# Side-chain swaps at a nanobody interface with an SCP2 domain-containing protein

The target is an SCP2 domain-containing protein from Bacteroidota.

Target sequence: METKPEIAREIVLSLQDRFRPEKLEEGFETIFHFDIEGKNGGQFTAVIEKGACRVSQGLEGEAKCTIKTSDAVYEEIELGKRSAEMAFMMGKIKVSDLNEMLKFTKLFKRLF

Starting nanobody, numbered sequentially along the chain: EVQLVESGGGLVQAGGSLRLSCVASGIDVSEASLAWYRQPPGNERDWVATIERDEIEYADSVKGRFTVSRDNAKNTLYLQMNSLEPEDTATYYCWDLLNQIWGQGTLVTVSS

In silico complex, binder last:
């Protein structure tokens, strides 16, 4: 039985499997960098290109949006324990392009 | 068109109180993710408080002294500021997350 990811790096890597290509606007492409601090974090690149999503370790290419936060905050948001909007307004998650982030998040199944 | 208009600022002595208002148009204050920020003279904007539905959070520096509330009938967000200190001197702004719209700001000056 597959278990849900609970730590930040596993959650980021799971984005590839949670991608909903039917939600993608025609021609939308983007590159995201995730810079997650802490022992459960890491650096990742998510690419949406030609109707597919790939997630890899490391910060590669030129990101249209970067996300910087701690492993704990990221886990709390993704597991439904903390409002992403509140965390952003409080400064607990840094997002370089809020509009791109809002488009991006709609493209994935939630863990909760 | 979305607009936010702050008012209620002024000069007050340390220990005093002020209530700031943020009148919204084009959005429903009861549904919006809203925040108060402040910009001290010569400094960057700092987060003060957020409200999203019934969830309210405060910056540590203002907890116990500042209170956020809403009047949904007047579509207005309030910031009640008590026990004011000279360090609270700033231009205060309200902000709407979804539309990324700032108000024009209202100046609060706290004299010692």
């Amino acid at each position: 039985m597959e278990t849900k990811p609970e730590i930040a790096r596993e959650i980021v890597l799971s984005l590839q499997d949670r991608f909903r290509p039917e939600k993608l606007e025609e021609g939308f492409e983007t590159i995201f960098h995730f810079d997650i601090e802490g022992k459960n974090g890491g650096q990742f690149t998510a690419v949406i290109e030609k109707g597919a999503c790939r997630v890899s370790q490391g910060l590669e290419g030129e990101a249209k949006c970067t996300i910087k936060t701690s492993d704990a905050v990221y886990e709390e948001i993704e597991l439904g324990k903390r409002s992403a909007e509140m965390a952003f307004m409080m400064g607990k998650i840094k997002v370089s392009d809020l509009n791109e982030m809002l488009k991006f998040t709609k493209l994935f199944k939630r863990l909760f | 068109e979305v607009q936010l208009v702050e008012s209620g600022g002024g000069l007050v002595q340390a220990g005093g109180s002020l209530r700031l208002s943020c009148v919204a148009s084009g959005i429903d204050v009861s549904e919006a993710s809203l925040a108060w920020y402040r910009q001290p003279p010569g400094n960057e904007r700092d987060w003060v408080a957020t409200i999203e539905r019934d969830e309210i959070e405060y910056a540590d520096s203002v907890k116990g002294r500042f209170t956020v509330s809403r009047d949904n009938a007047k579509n207005t967000l309030y910031l009640q500021m008590n026990s004011l200190e000279p360090e609270d001197t700033a231009t205060y702004y309200c902000w709407d997350l979804l539309n990324q719209i700032w108000g024009q700001g209202t100046l609060v000056t706290v004299s010692s």

All structures and binding effects described here are model predictions, and experiments might show otherwise.

## The CDR3 edge and the CDR2 strand

Round 1 makes the swap Gln100Asn in the binder's CDR3, where glutamine lies against target Leu98 and hydrogen-bonds to target Asn99. Predicted affinity is essentially unchanged, and the starting design remains the baseline. Asparagine keeps both interactions, while binder Ser33 and Trp95 gain contact with target Glu85 and Leu98, respectively. An amide of either length appears to serve here.

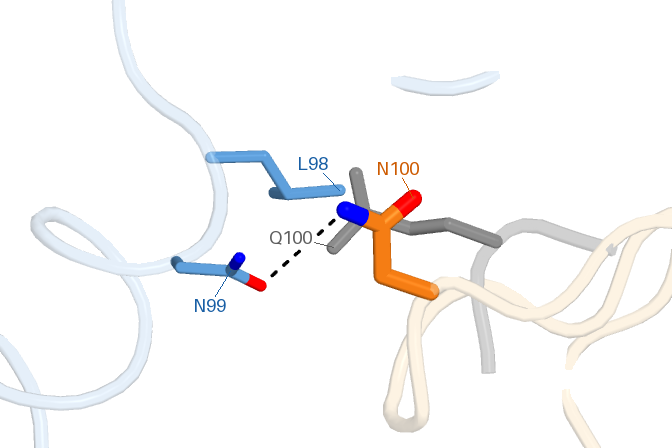
Gln100Asn beside target Leu98 and Asn99, with the old side chain in gray, the new one in orange and target residues in blue. The close-ups each come from a single predicted structure, whose polar contacts are dashed; a bond that most other predictions lack is treated as absent in the text.

Round 2 introduces Thr50Ser in CDR2, at a residue resting against target Met86 and Met89. Predicted affinity rises, and the variant becomes the baseline. Serine still touches both methionines, although binder Glu52 loses its contact with Met86. The swap removes only a methyl group, which may let the two long target side chains settle more comfortably.

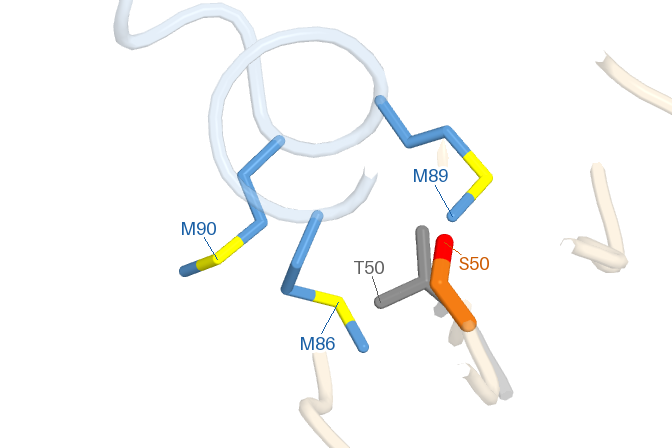
Thr50Ser with target Met86, Met89 and Met90.

## Around target Glu85, Met86 and Met89

In round 3, Leu97Arg replaces a CDR3 leucine that contacts target Glu85, Phe88 and Met89. By the model, the variant is far less likely to bind, and leucine stays. No reliable complex is predicted, so new contacts cannot be assigned. Although Glu85 offers an opposite charge, the rest of the patch is nonpolar, and burying arginine there probably costs more than an ion pair could repay.

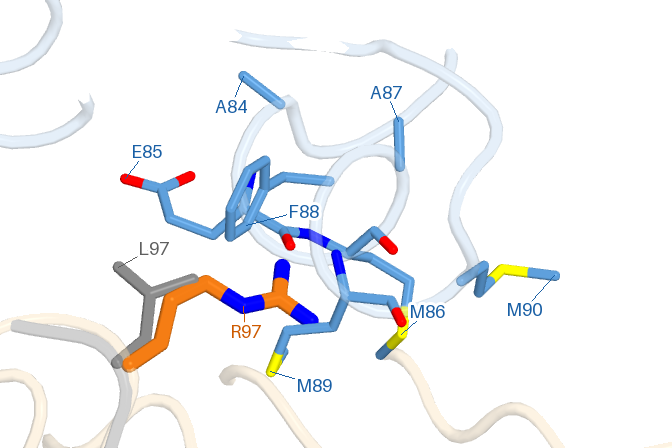
Leu97Arg laid onto the earlier design's pose, near target Glu85, Phe88 and Met89.

Round 4 tests Glu55Met, at a CDR2 glutamate lying against target Met86. Predicted affinity is higher, and Met55 joins Ser50 in the baseline. The methionine only grazes Met86, so its own packing hardly explains the gain, but a salt bridge appears between binder Glu57 and target Arg82. Removing a charge from an acidic loop beside a nonpolar target residue may be what helps.

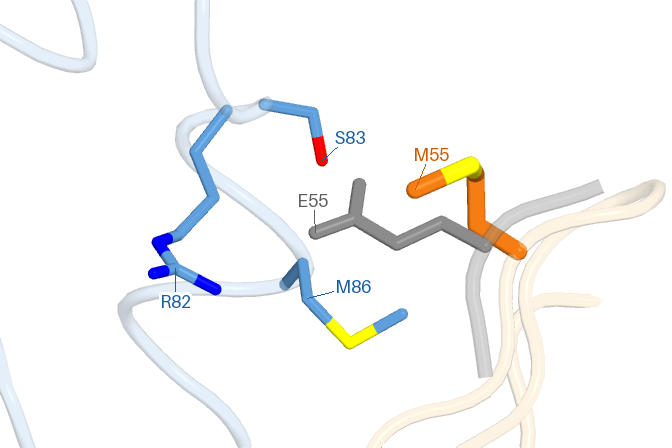
Glu55Met with target Arg82, Ser83 and Met86.

Round 5 combines Glu52Val + Leu97Lys. Binder Glu52 hydrogen-bonds to target Ser83 while sitting near the like charge of Glu85, and binder Leu97 touches target Glu85 and Met89. Predicted affinity falls sharply, and neither swap is kept. The model cannot place this binder with confidence. A second cation at position 97 echoes round 3, but valine also cannot make the Ser83 bond, so either swap could be responsible.

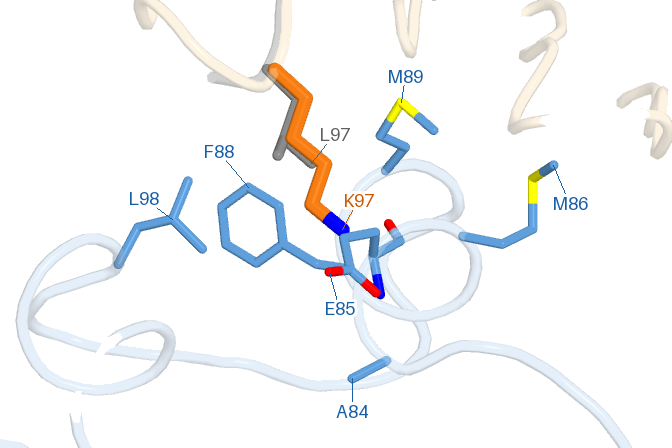
Leu97Lys superimposed on the earlier design's pose, with target Glu85, Phe88, Met89 and Leu98.

## Polar contacts flanking the methionines

Round 6 applies Ser50Thr + Gln100Ala. The serine touches target Met86 and Met89, while the glutamine meets target Leu98 and bonds to Asn99. The pair is expected to hurt binding greatly, and the baseline stands. No dependable binding geometry emerges. Threonine reverses the gain of round 2 and alanine removes the amide that engages Asn99, so both plausibly contribute, in unknown shares.

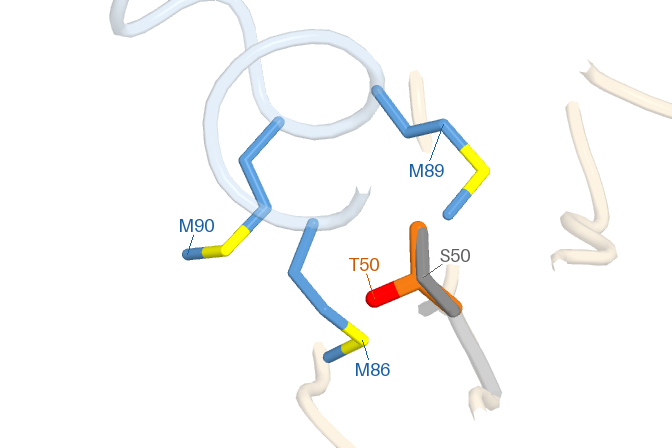
Ser50Thr with target Met86, Met89 and Met90.

In round 7, Glu52Tyr exchanges the glutamate that bonds to target Ser83, close to Glu85, for an uncharged aromatic residue. Predicted affinity is much lower, and the swap is dropped. Tyrosine merely brushes target Ser83, Glu85 and Met86, and both the Ser83 hydrogen bond and the salt bridge from binder Glu57 disappear. Binder Ser33, Met55 and Leu97 gain contacts with target Glu85, Ser83 and Phe88, respectively. The lost polar interactions seem to outweigh both this added packing and any relief from charge repulsion.

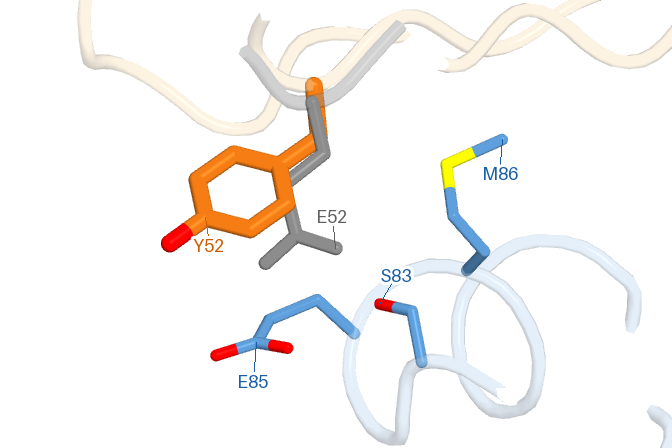
Glu52Tyr with target Ser83, Glu85 and Met86.

Round 8 replaces the same partner of target Ser83 through Glu52Phe. Predicted affinity falls steeply, so Glu52 remains. The ring does lie against target Glu85 and Met86, and binder Ser33 also reaches Glu85. However, the Ser83 bond and the Arg82 salt bridge are lost, along with the hydrogen bond from binder Tyr37 to the backbone of target Met89. A bulky ring here may shift the binder enough to disturb polar contacts some distance away.

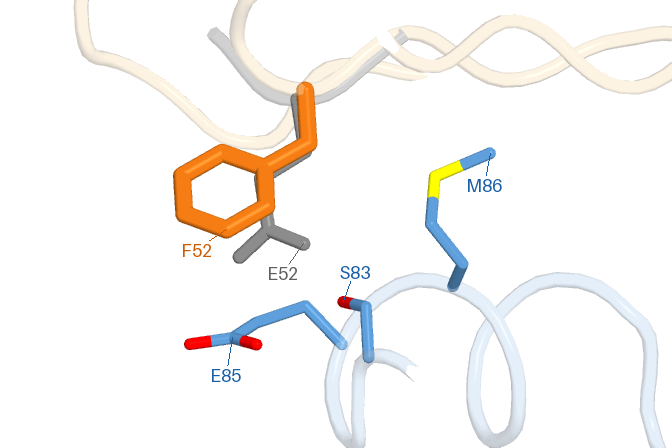
Glu52Phe with target Ser83, Glu85 and Met86.

Round 9 makes Gln100His, at the CDR3 residue that touches target Leu98 and bonds to Asn99. The model rates this variant far less likely to bind, and glutamine is retained. Its placement on the target is too uncertain to read contacts from. Histidine can form hydrogen bonds, but its rigid ring may not reproduce the geometry that glutamine and asparagine both achieve.

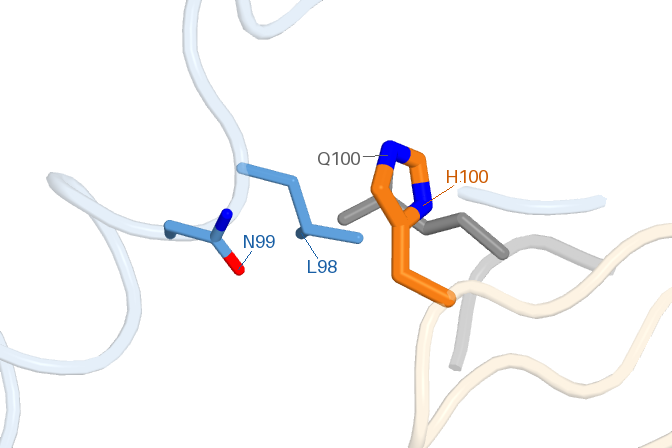
Gln100His with target Leu98 and Asn99.

## The CDR2 surface facing Met86 and Met89

Round 10 introduces Ser50Arg where the binder's serine meets target Met86 and Met89. The swap is expected to hurt severely and is not carried forward. The model finds no convincing complex. If serine already suits this space better than threonine, a long, charged side chain probably has neither room nor adequate solvation there.

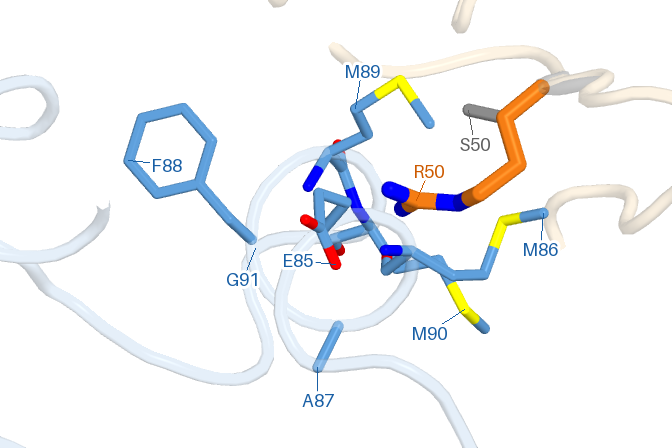
Ser50Arg laid onto the earlier design's pose, among target residues including Met86, Met89 and Met90.

In round 11, Ser50His puts a ring in place of that serine, opposite the same two target methionines. Predicted affinity is far lower, leaving the baseline as it is. The bound arrangement is again unresolved. Since histidine is mostly neutral, the result suggests that bulk can be a problem at this position even without a charge.

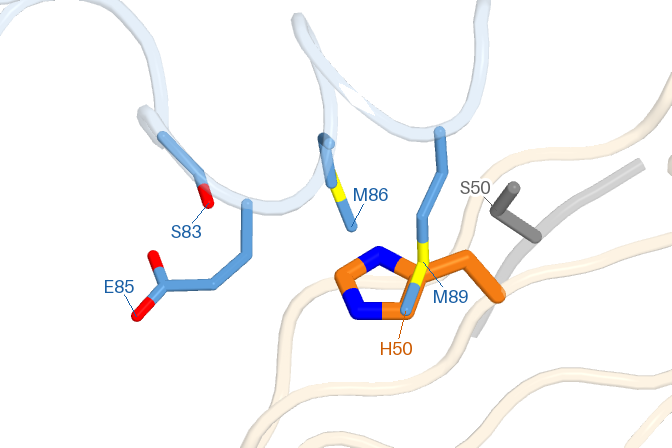
Ser50His with target Ser83, Glu85, Met86 and Met89.

Round 12 pairs Ser50Glu + Glu57Gln. Binder Ser50 contacts target Met86 and Met89, while binder Glu57 rests against Met86 and Met90 and forms the salt bridge with Arg82. By the model, binding becomes much less likely, and both swaps are discarded. There is no trustworthy structure to inspect. Glutamate would put a larger, charged group against the methionines and glutamine cannot preserve the ion pair, but the round does not separate these effects.

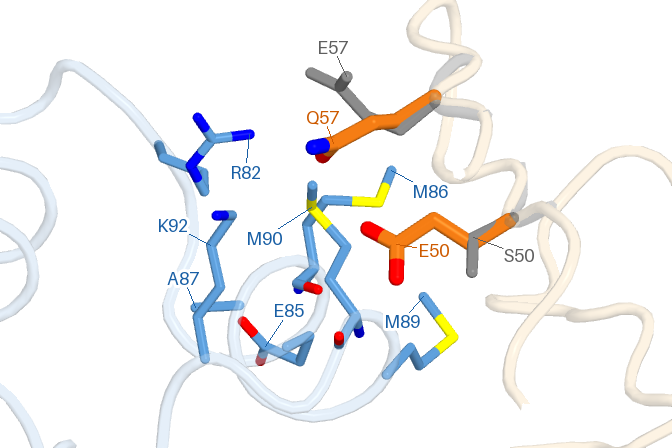
Ser50Glu + Glu57Gln overlaid on the earlier design's pose, with target Arg82, Met86, Met89 and Met90.

## CDR1 and its neighbors along the target helix

Round 13 makes Leu34Ile + Leu97Tyr. Binder Leu34, in CDR1, has only marginal contact with target Met89, whereas Leu97 lies against target Glu85 and Met89. Predicted affinity rises, and both swaps enter the baseline. Ile34 remains marginal, but Tyr97 keeps the leucine's contacts and extends to target Phe88, Leu98 and Leu102. Binder Ser33 now hydrogen-bonds to target Glu85, and binder Glu52 and Met55 settle against Glu85 and Met86, respectively.

A broad, uncharged ring plausibly suits this largely nonpolar patch better than leucine or either cation, although a contribution from Ile34 cannot be excluded. The salt bridge between binder Glu57 and target Arg82 is lost even as the design improves, which suggests that it is dispensable.

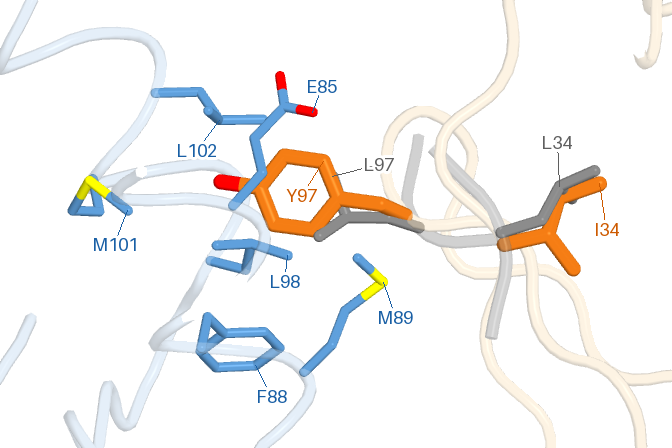
Leu34Ile + Leu97Tyr with target Glu85, Phe88, Met89, Leu98, Met101 and Leu102.

Round 14 tests Ile34Met + Ala35Glu. The isoleucine only skims target Met89, while the alanine sits directly against it. Predicted affinity falls a long way, and the baseline is unchanged. The model settles on no clear binding mode. Forcing a carboxylate against Met89 is a plausible cause, though the swap at position 34 could also disturb the nanobody's own packing.

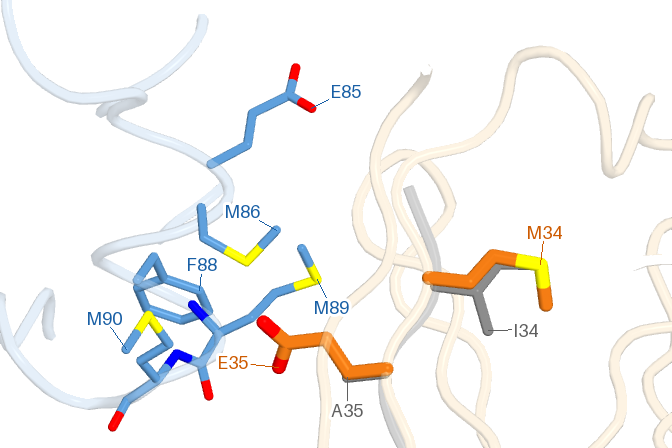
Ile34Met + Ala35Glu laid onto the earlier design's pose, with target Met86, Phe88, Met89 and Met90.

In round 15, Trp95Arg replaces the CDR3 tryptophan that lies against target Phe88 and Met89. The swap is expected to hurt considerably, and tryptophan stays. Arginine makes only a glancing contact with Phe88 and none with Met89. Binder Ser33 still touches target Glu85 but loses its hydrogen bond, and binder Glu52 shifts its packing from Glu85 to Met86. The indole ring probably supplies a broad nonpolar surface that a flexible, charged side chain cannot replace.

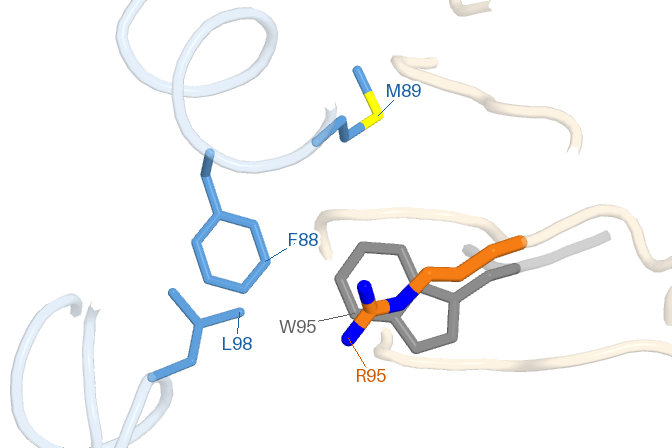
Trp95Arg with target Phe88, Met89 and Leu98.

Round 16 combines Ile34Tyr + Glu52Met. Binder Ile34 scarcely reaches target Met89, while binder Glu52 bonds to Ser83 and lies against the like-charged Glu85. Predicted affinity is much lower, and neither swap is adopted. Tyr34 is as peripheral as isoleucine, and Met52 keeps contact with Glu85 but loses the Ser83 bond. That loss fits the other replacements of Glu52, although the larger residue at position 34 may share responsibility.

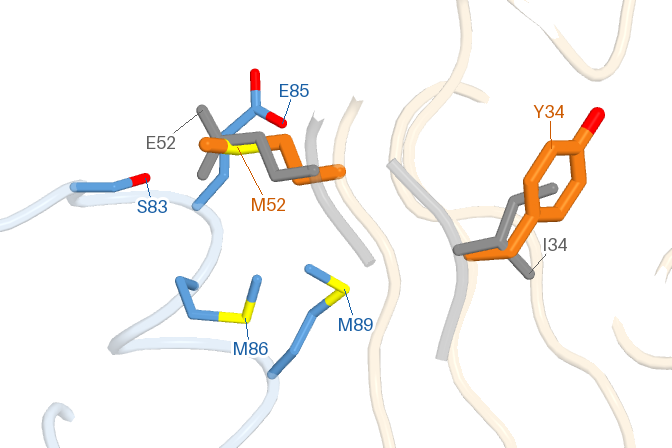
Ile34Tyr + Glu52Met with target Ser83, Glu85, Met86 and Met89.

## The interface as a whole

The best design is the baseline from round 13, carrying Leu34Ile + Thr50Ser + Glu55Met + Leu97Tyr. Its predicted affinity is far higher than that of the starting nanobody, and its interface is modelled with confidence.

Final sequence: EVQLVESGGGLVQAGGSLRLSCVASGIDVSEASIAWYRQPPGNERDWVASIERDMIEYADSVKGRFTVSRDNAKNTLYLQMNSLEPEDTATYYCWDYLNQIWGQGTLVTVSS

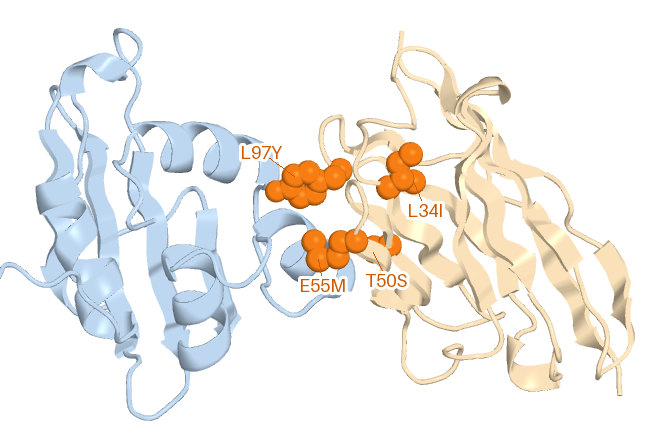
The whole final complex, with the target in pale blue, the binder in pale orange and side chains that differ from the start as orange spheres.

The predictions favor a binder that makes room for target Met86, Met89 and Met90 and surrounds them with aromatic surface. Small residues suit binder positions 35 and 50, with serine preferred to threonine at 50. Around them, binder Trp47 covers Met89 and Met90, Trp95 covers Phe88 and Met89, and Tyr97 reaches on to Leu98 and Leu102. Beside target Met86, methionine is preferred to glutamate at binder position 55.

The favored design also holds hydrogen bonds from binder Glu52 to target Ser83 and from an amide at position 100 to target Asn99. Binder Ser33 and Tyr37 bond to target Glu85 and the Met89 backbone, though they, like Trp47, are never varied. The predictions argue against bulk or charge at position 50 and probably at 35, against cations at 95 and 97, against histidine at 100, and against trading Glu52 for a nonpolar or aromatic residue, despite the like charge beside it.